The binder covered a patch of β-strands and adjoining loops on the metallopeptidase ImmA from Lachnospiraceae, a surface of aromatic and aliphatic side chains with charged residues among them. The starting design was a 63-residue minibinder with two helices lying against this patch. All structures and binding outcomes here came from computational prediction, not measurement.

Target (possibly one domain of the protein): MRKNQIKNTVNDLIETYGTRNPYLLASYLDVTIQYGDLGELQGCYMKIWDKKFIYINDRIEDDKLRDTVVAHELAHSIMHNEDYYFFSYGKQFQSNKTEIEAHTFAAELLIPDETIIEHPGYTLDQLSSLTGYAERLVSFKRL

Starting binder: MKEIEKIKKEIEEELKKILKRMKKKFGDDRDKRTFNILKKLAFKVLNIIEREEVKKLIRKERE

Structure prediction before any mutation:
């Protein structure tokens, strides 16, 4: 999926439902969020019997990280066809393409364009400090 | 009901196929523990799905 298509998908969702909140969007899209100890995984998406589930590691303490993982797994529920996807910082279980697309979706959803436009010349580190999101997530944001 | 049992078996079979594919991604000892955690969560979700399908069949019979 082209990066401009991902941004358009995100903007359509925000316009339709009136929110950037990935938890509310999951609810509107009939995606069930569950929490549990996932060991080294940050999150997981599964589709069973055409029902969509997102699992979030309950050991995540940072709210911005948790929101990022929810948005990332929500992207899989919307844009990707496999029955499962995993999010981990250390081990890659799926192709780079689908993970890049999920990161791009999460960045576009969680970081408004205005945040970037209103801070010209800011580095990734400065934008990360400003927003509370990891530098890697910020790096996927496009104008 | 035999229809309910058939649907439960079909959902369980689908989940087992998904778990079998997932297991191939978890090859070392740390991965095996994570897989077992995911397996337990997936079977809890299975109960949710089965209850929803049973409710549909009961509504259909009541008309």
């Amino acid at each position: 999926m082209r990066k401009n298509q991902i941004k358009n998908t995100v903007n359509d969702l925000i316009e339709t439902y009136g929110t950037r909140n990935p938890y509310l969007l999951a609810s509107y899209l009939d995606v069930t969020i569950q929490y549990g100890d996932l060991g080294e995984l940050q999150g997981c998406y599964m589709k069973i019997w055409d029902k969509k589930f997102i699992y979030i590691n309950d050991r995540i303490e940072d709210d911005k990280l948790r929101d990022t993982v929810v948005a990332h797994e929500l992207a899989h529920s919307i844009m990707h066809n496999e029955d499962y996807y995993f999010f981990s910082y250390g081990k890659q279980f799926q192709s780079n393409k689908t993970e890049i697309e999920a990161h791009t979706f999460a960045a576009e959803l969680l970081i408004p364009d205005e945040t970037i436009i209103e801070h010209p010349g800011y580095t990734l580190d400065q934008l990360s400090s400003l927003t509370g999101y990891a530098e890697r997530l910020v790096s996927f944001k496009r104008l | 009901m035999k229809e309910i049992e058939k649907i439960k078996k079909e959902i369980e079979e689908e989940l087992k196929k998904i778990l079998k594919r997932m297991k191939k991604k978890f090859g070392d000892d740390r991965d095996k523990r994570t897989f077992n955690i995911l397996k337990k969560l997936a079977f809890k979700v299975l109960n949710i799905i089965e209850r929803e399908e049973v409710k549909k069949l009961i509504r259909k019979e009541r008309e």

Each mutant was made from the best design so far and compared with it. Mutations always refer to the binder.

## Mutant 1: R21L

R21L was predicted to destabilize the complex. In the first helix, arginine had formed a salt bridge with target D83 and rested against target Y84. Leucine kept only the tyrosine contact, and binder E14 lost its hydrogen bond to the backbone of target W49. The missing charge pair was a likely cause.

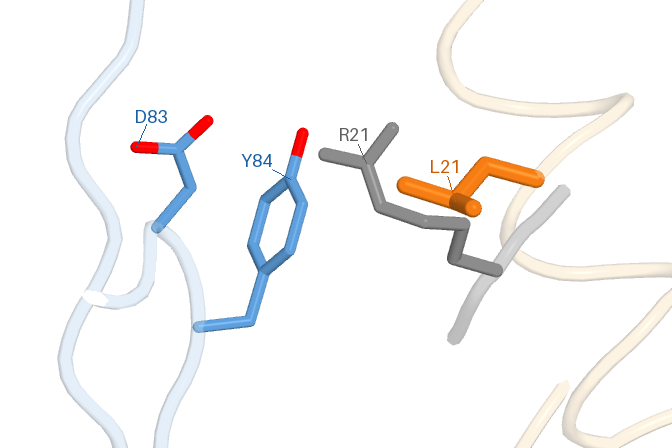
R21L beside target D83 and Y84, with the old side chain in gray, the new one in orange and target residues in blue. Each close-up shows one of several predicted models, with close polar atoms joined by dashes; the text follows the consensus of the predictions, so the two can differ.

## Mutant 2: L41R

With L41R, the binder was far less likely to bind, by the model. This second-helix leucine had lain against target L38 and Y55, and the mutant could not be placed reliably. A long, charged side chain probably fitted poorly in that hydrophobic spot.

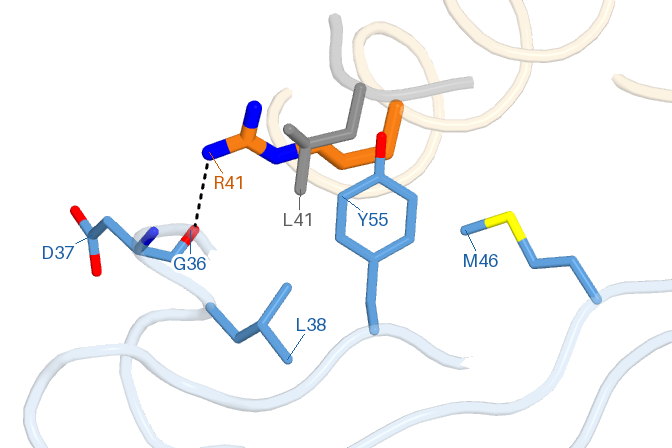
L41R with target G36, D37, L38, M46 and Y55.

## Mutant 3: E10Y

E10Y ranked far lower. The glutamate, in the first helix, had leaned on target W49, and no dependable binding arrangement emerged with tyrosine. Aromatic rings can stack, so the contacts offered no clear explanation.

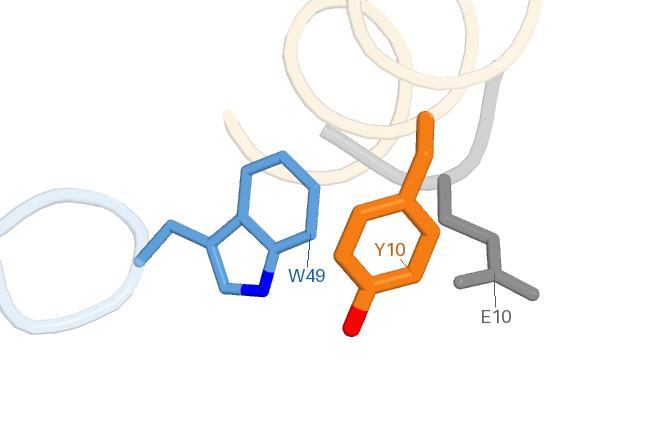
E10Y next to target W49.

## Mutant 4: T34L and I37V

Together, T34L and I37V were expected to hurt. Both second-helix positions kept their partners, target L41 and L38 respectively. Binder I7 reached target W49, but binder E14 lost its backbone hydrogen bond there and binder L38 left target C44. The binder may have shifted, though neither mutation could be singled out.

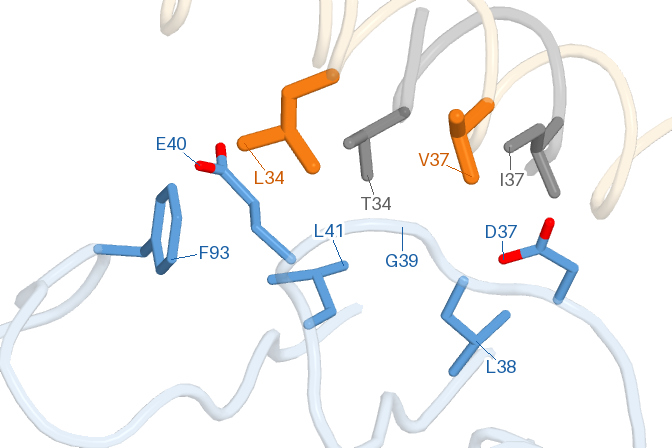
T34L and I37V near target L38, E40 and L41.

## Mutant 5: K25L and T34S

The pair K25L and T34S was predicted to be deleterious. Late in the first helix, L25 exchanged the lysine's contact with target Y84 for one with target F86. S34 gave up target L41 and only grazed target E40. Despite some new contacts, binder M22 lost target Y84 and binder F26 lost target F86. Either mutation could have loosened this region.

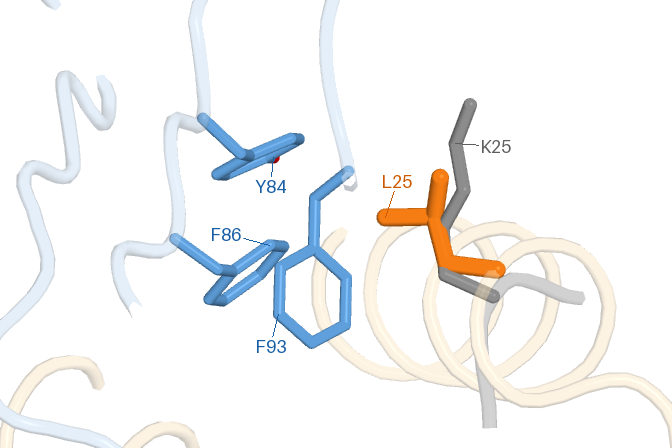
K25L among target Y84, F86 and F93.

## Mutant 6: F26E

F26E was predicted to destabilize the complex severely, leaving the binder's position uncertain. From the loop between the helices, phenylalanine had nestled against target F86 and F93. Glutamate removed the ring and presumably put a charge where it could not be satisfied.

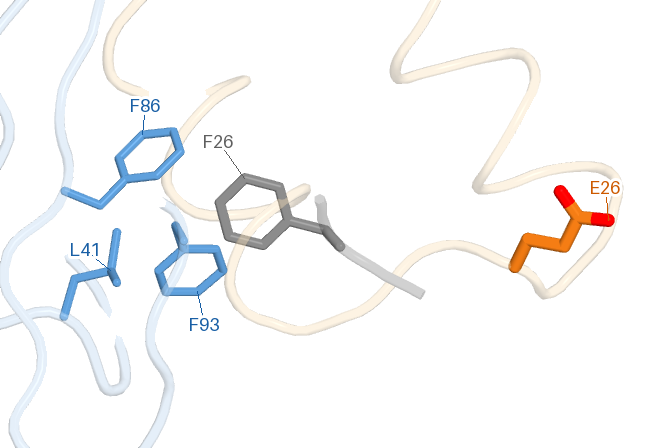
F26E, overlaid on the earlier design's pose, with target L41, F86 and F93.

## Mutant 7: R21E

R21E ranked lower. Like leucine, glutamate still touched target Y84 but could not form the salt bridge to target D83. Similar outcomes for a neutral and an acidic replacement suggested that the positive charge mattered.

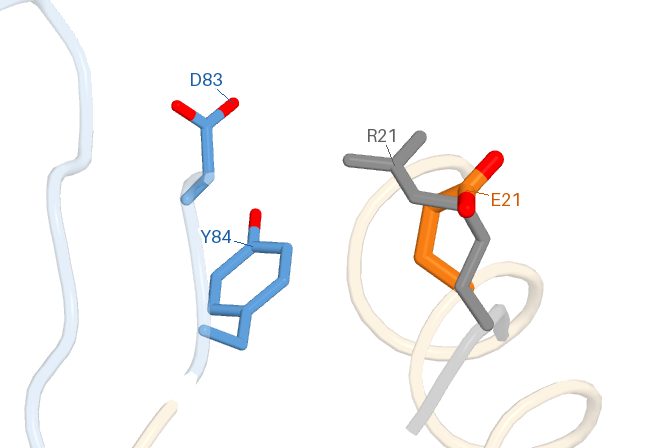
R21E beside target D83 and Y84.

## Mutant 8: K25H

K25H was predicted to stabilize the complex and became the best design so far. Lysine had simply rested on target Y84. Histidine hydrogen-bonded to that tyrosine and also lay against it and target F86 and F93. A flat ring with polar nitrogens seemed well suited to this aromatic cluster.

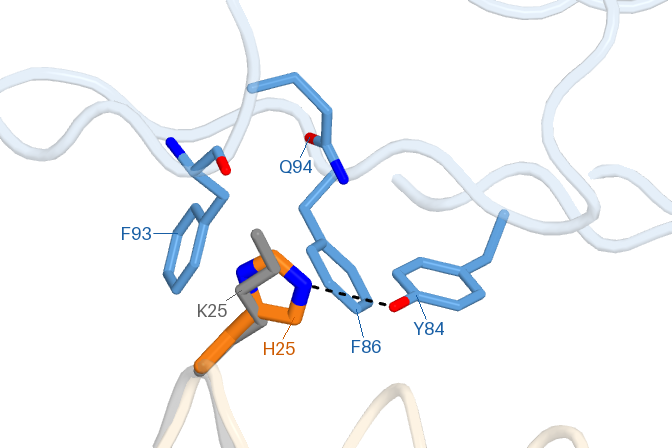
K25H with target Y84, F86, F93 and Q94.

## Mutant 9: R30F and I37L

Combining R30F with I37L made binding far less likely, by the model. In the second helix, R30 had formed a salt bridge with target E40, while I37 had touched target D37 and L38. No trustworthy complex was obtained. The lost charge, the altered branching at position 37, or both could have been responsible.

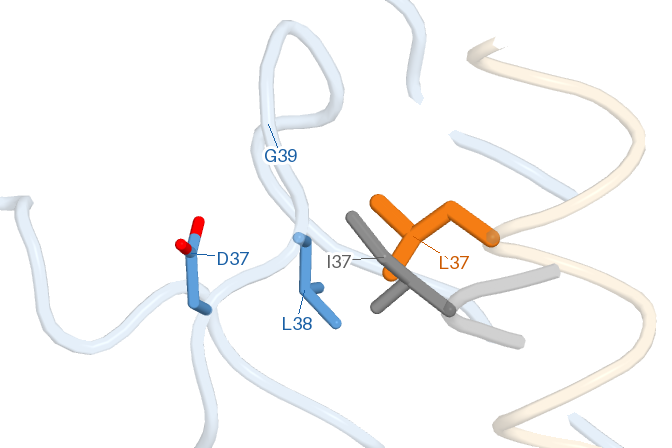
I37L near target D37, L38 and G39.

## Mutant 10: M22I

M22I was expected to hurt. Methionine had extended from the first helix to target M46, Y84 and F86, whereas isoleucine merely brushed F86. Neighboring binder R21 also lost its salt bridge to target D83 and its backbone hydrogen bond with target Y84. The shorter, β-branched side chain apparently lacked the necessary reach.

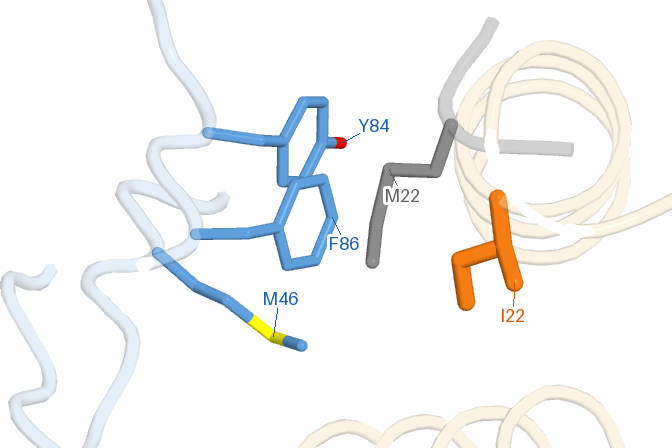
M22I facing target M46, Y84 and F86.

## Mutant 11: V45L

V45L ranked far lower, with no reliable placement on the target. This second-helix valine had sat against target F53 on the strands. Leucine is hydrophobic too, so its extra length or different shape was the probable problem.

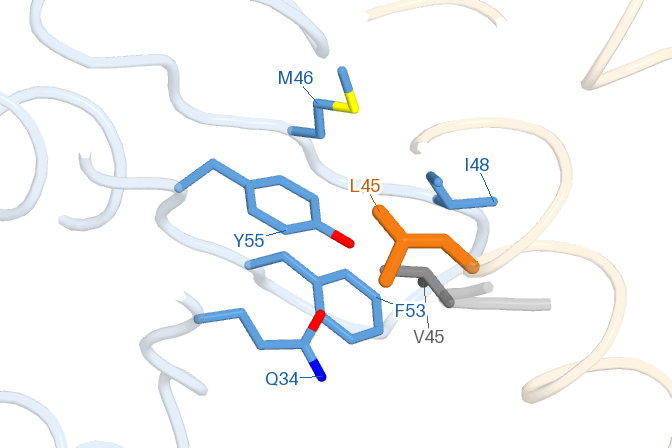
V45L with target Q34, M46, I48, F53 and Y55.

## Mutant 12: I18M and E52D

I18M with E52D was predicted to be neutral and was not carried forward. In the first helix, M18 kept the isoleucine's contacts with target I48 and D83 and added target M46 and Y84. In the second, D52 preserved the salt bridge to target K51. Binder D31 came close to the like-charged target E40, so gains and costs may have canceled.

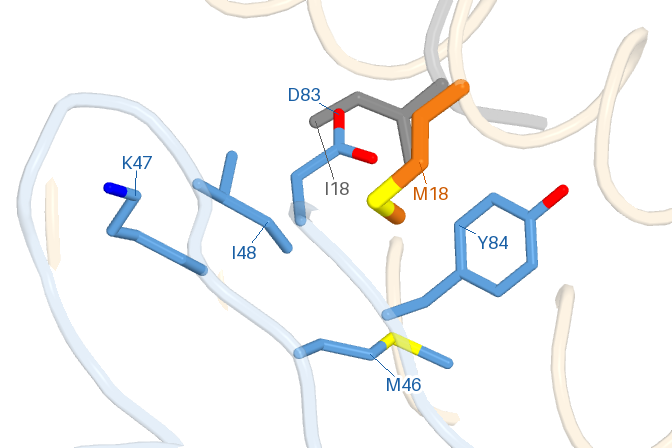
I18M with target M46, K47, I48, D83 and Y84.

## Mutant 13: I18F

I18F was predicted to be beneficial, and it joined K25H in the best design so far. Phenylalanine reached the same target residues as methionine had: M46, I48, D83 and Y84. Its broad, rigid ring may have filled the space better than isoleucine. Elsewhere, binder T34 gained a hydrogen bond to target E40 and binder V45 met target I48, while binder M22 lost target M46 and binder H25 lost target F86.

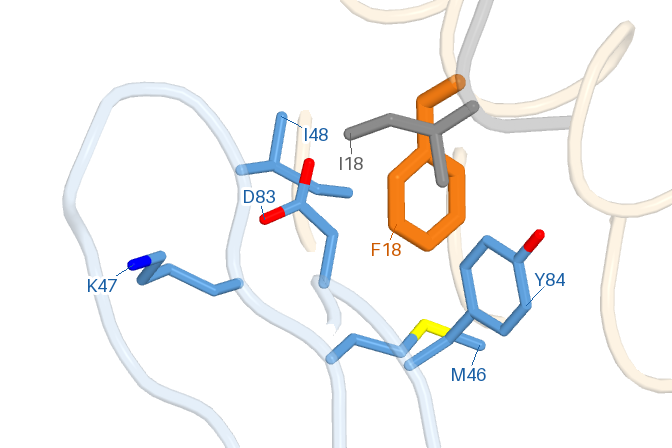
I18F with target M46, K47, I48, D83 and Y84.

## Mutant 14: I37T

After I37T, the binder was less likely to bind, by the model. Threonine still touched target L38, but offered that leucine less nonpolar surface, a plausible cost. Binder T34 also lost its hydrogen bond to target E40, although binder L41 gained a backbone hydrogen bond with target Y55.

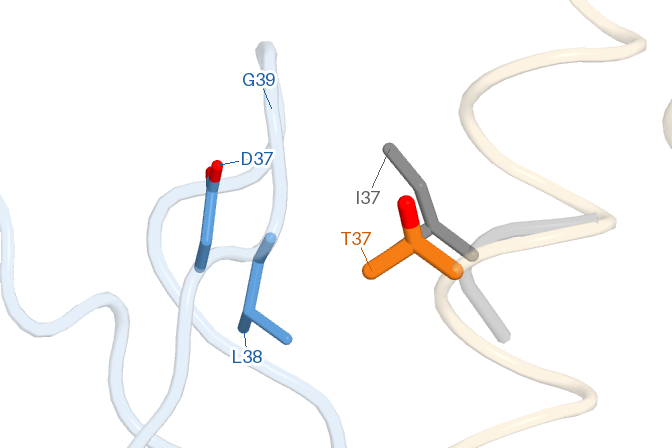
I37T near target D37, L38 and G39.

## Mutant 15: E53D

E53D was predicted to be strongly deleterious. Late in the second helix, glutamate had lain against target W49, and with aspartate the model could not settle on a binding mode. The charge was unchanged, which pointed to lost reach or to aspartate's weaker preference for helices.

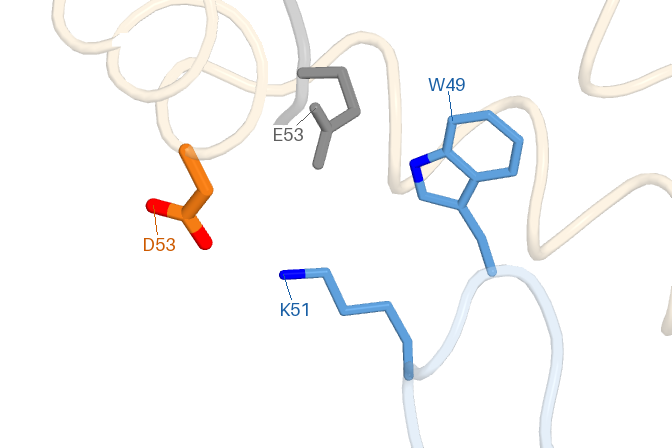
E53D, overlaid on the earlier design's pose, with target W49 and K51.

## Mutant 16: I7L and L41A

I7L and L41A together ranked higher, and both entered the best design so far. Early in the first helix, L7 only skimmed target W49, which isoleucine had contacted more fully. A41 kept target Y55 but let go of target L38. Binder I48 gained target Q34 and binder E53 gained target K51, while binder T34 lost its hydrogen bond to target E40. Less bulk at position 41 may have let the second helix settle, consistent with the arginine result, but neither mutation was tested alone.

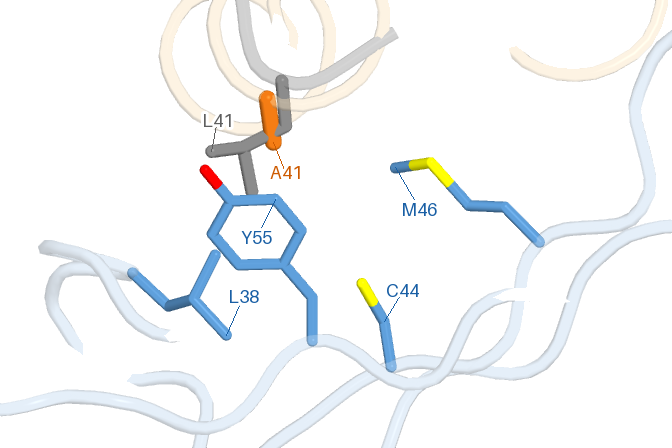
L41A with target L38, C44, M46 and Y55.

## Mutant 17: R30D and E52D

R30D plus E52D was expected to hurt greatly. Position 30 had no persistent target contact before or after, and D52 lost the salt bridge to target K51. Binder E14 and H25 lost their hydrogen bonds to target W49 and Y84, and binder F26 left target F93. Since D52 had kept its bridge in mutant 12, shortening alone did not explain the result. R30D or the changed background may have contributed.

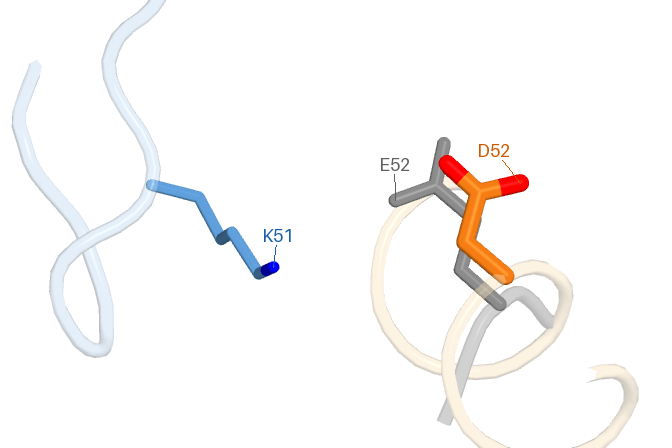
E52D beside target K51.

## Mutant 18: I49A

I49A ranked far lower. From the second helix, isoleucine had spanned target I48, W49, K51 and F53, and alanine retained only K51. Binder E14 lost its backbone hydrogen bond to target W49, and binder E53 lost target K51. The truncation probably removed a hydrophobic anchor.

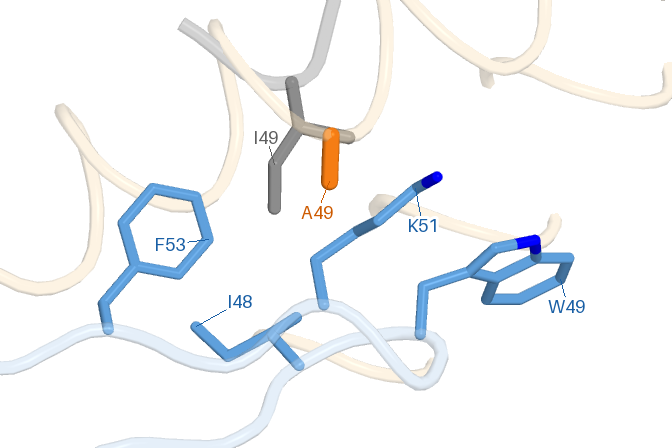
I49A with target I48, W49, K51 and F53.

## The final design

The overall best was mutant 16, carrying I7L, I18F, K25H and L41A. It ranked far higher than the starting design, and its interface was predicted with confidence.

Final binder: MKEIEKLKKEIEEELKKFLKRMKKHFGDDRDKRTFNILKKAAFKVLNIIEREEVKKLIRKERE

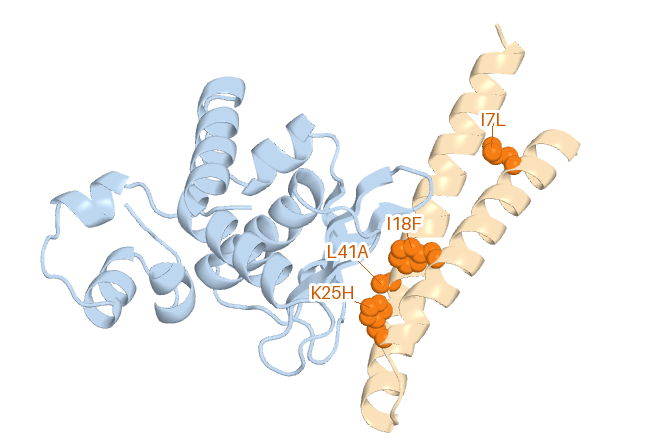
The final complex, with the target in pale blue, the binder in pale orange and side chains that differ from the start as orange spheres.

## What the target wanted

Around target M46, Y84, F86 and F93, the predictions favored rings and long hydrophobic side chains on the binder: phenylalanine at 18 and 26, methionine at 22 and a hydrogen-bonding histidine at 25. Arginine at 21 supplied the favored partner for target D83.

Along the second helix, they favored matching size to position. Isoleucine suited 37, against target L38, and 49, against target I48, W49 and F53. Compact valine suited 45, and alanine was accommodated at 41, though its benefit was seen only alongside I7L. Binder L38 also covered target L41, C44, M46 and F86, but was never varied.

Near target W49 and K51, the predictions favored keeping glutamate at binder positions 10 and 53. The final model also used binder E14 to hydrogen-bond to the backbone of target W49, and paired binder E52 with target K51 and binder D31 with target K91.

The predictions disfavored charge at the hydrophobic positions 26 and 41, a polar residue at 37, loss of the positive charge at 21, extra bulk at 10 or 45, and shorter side chains at 22, 49 or 53.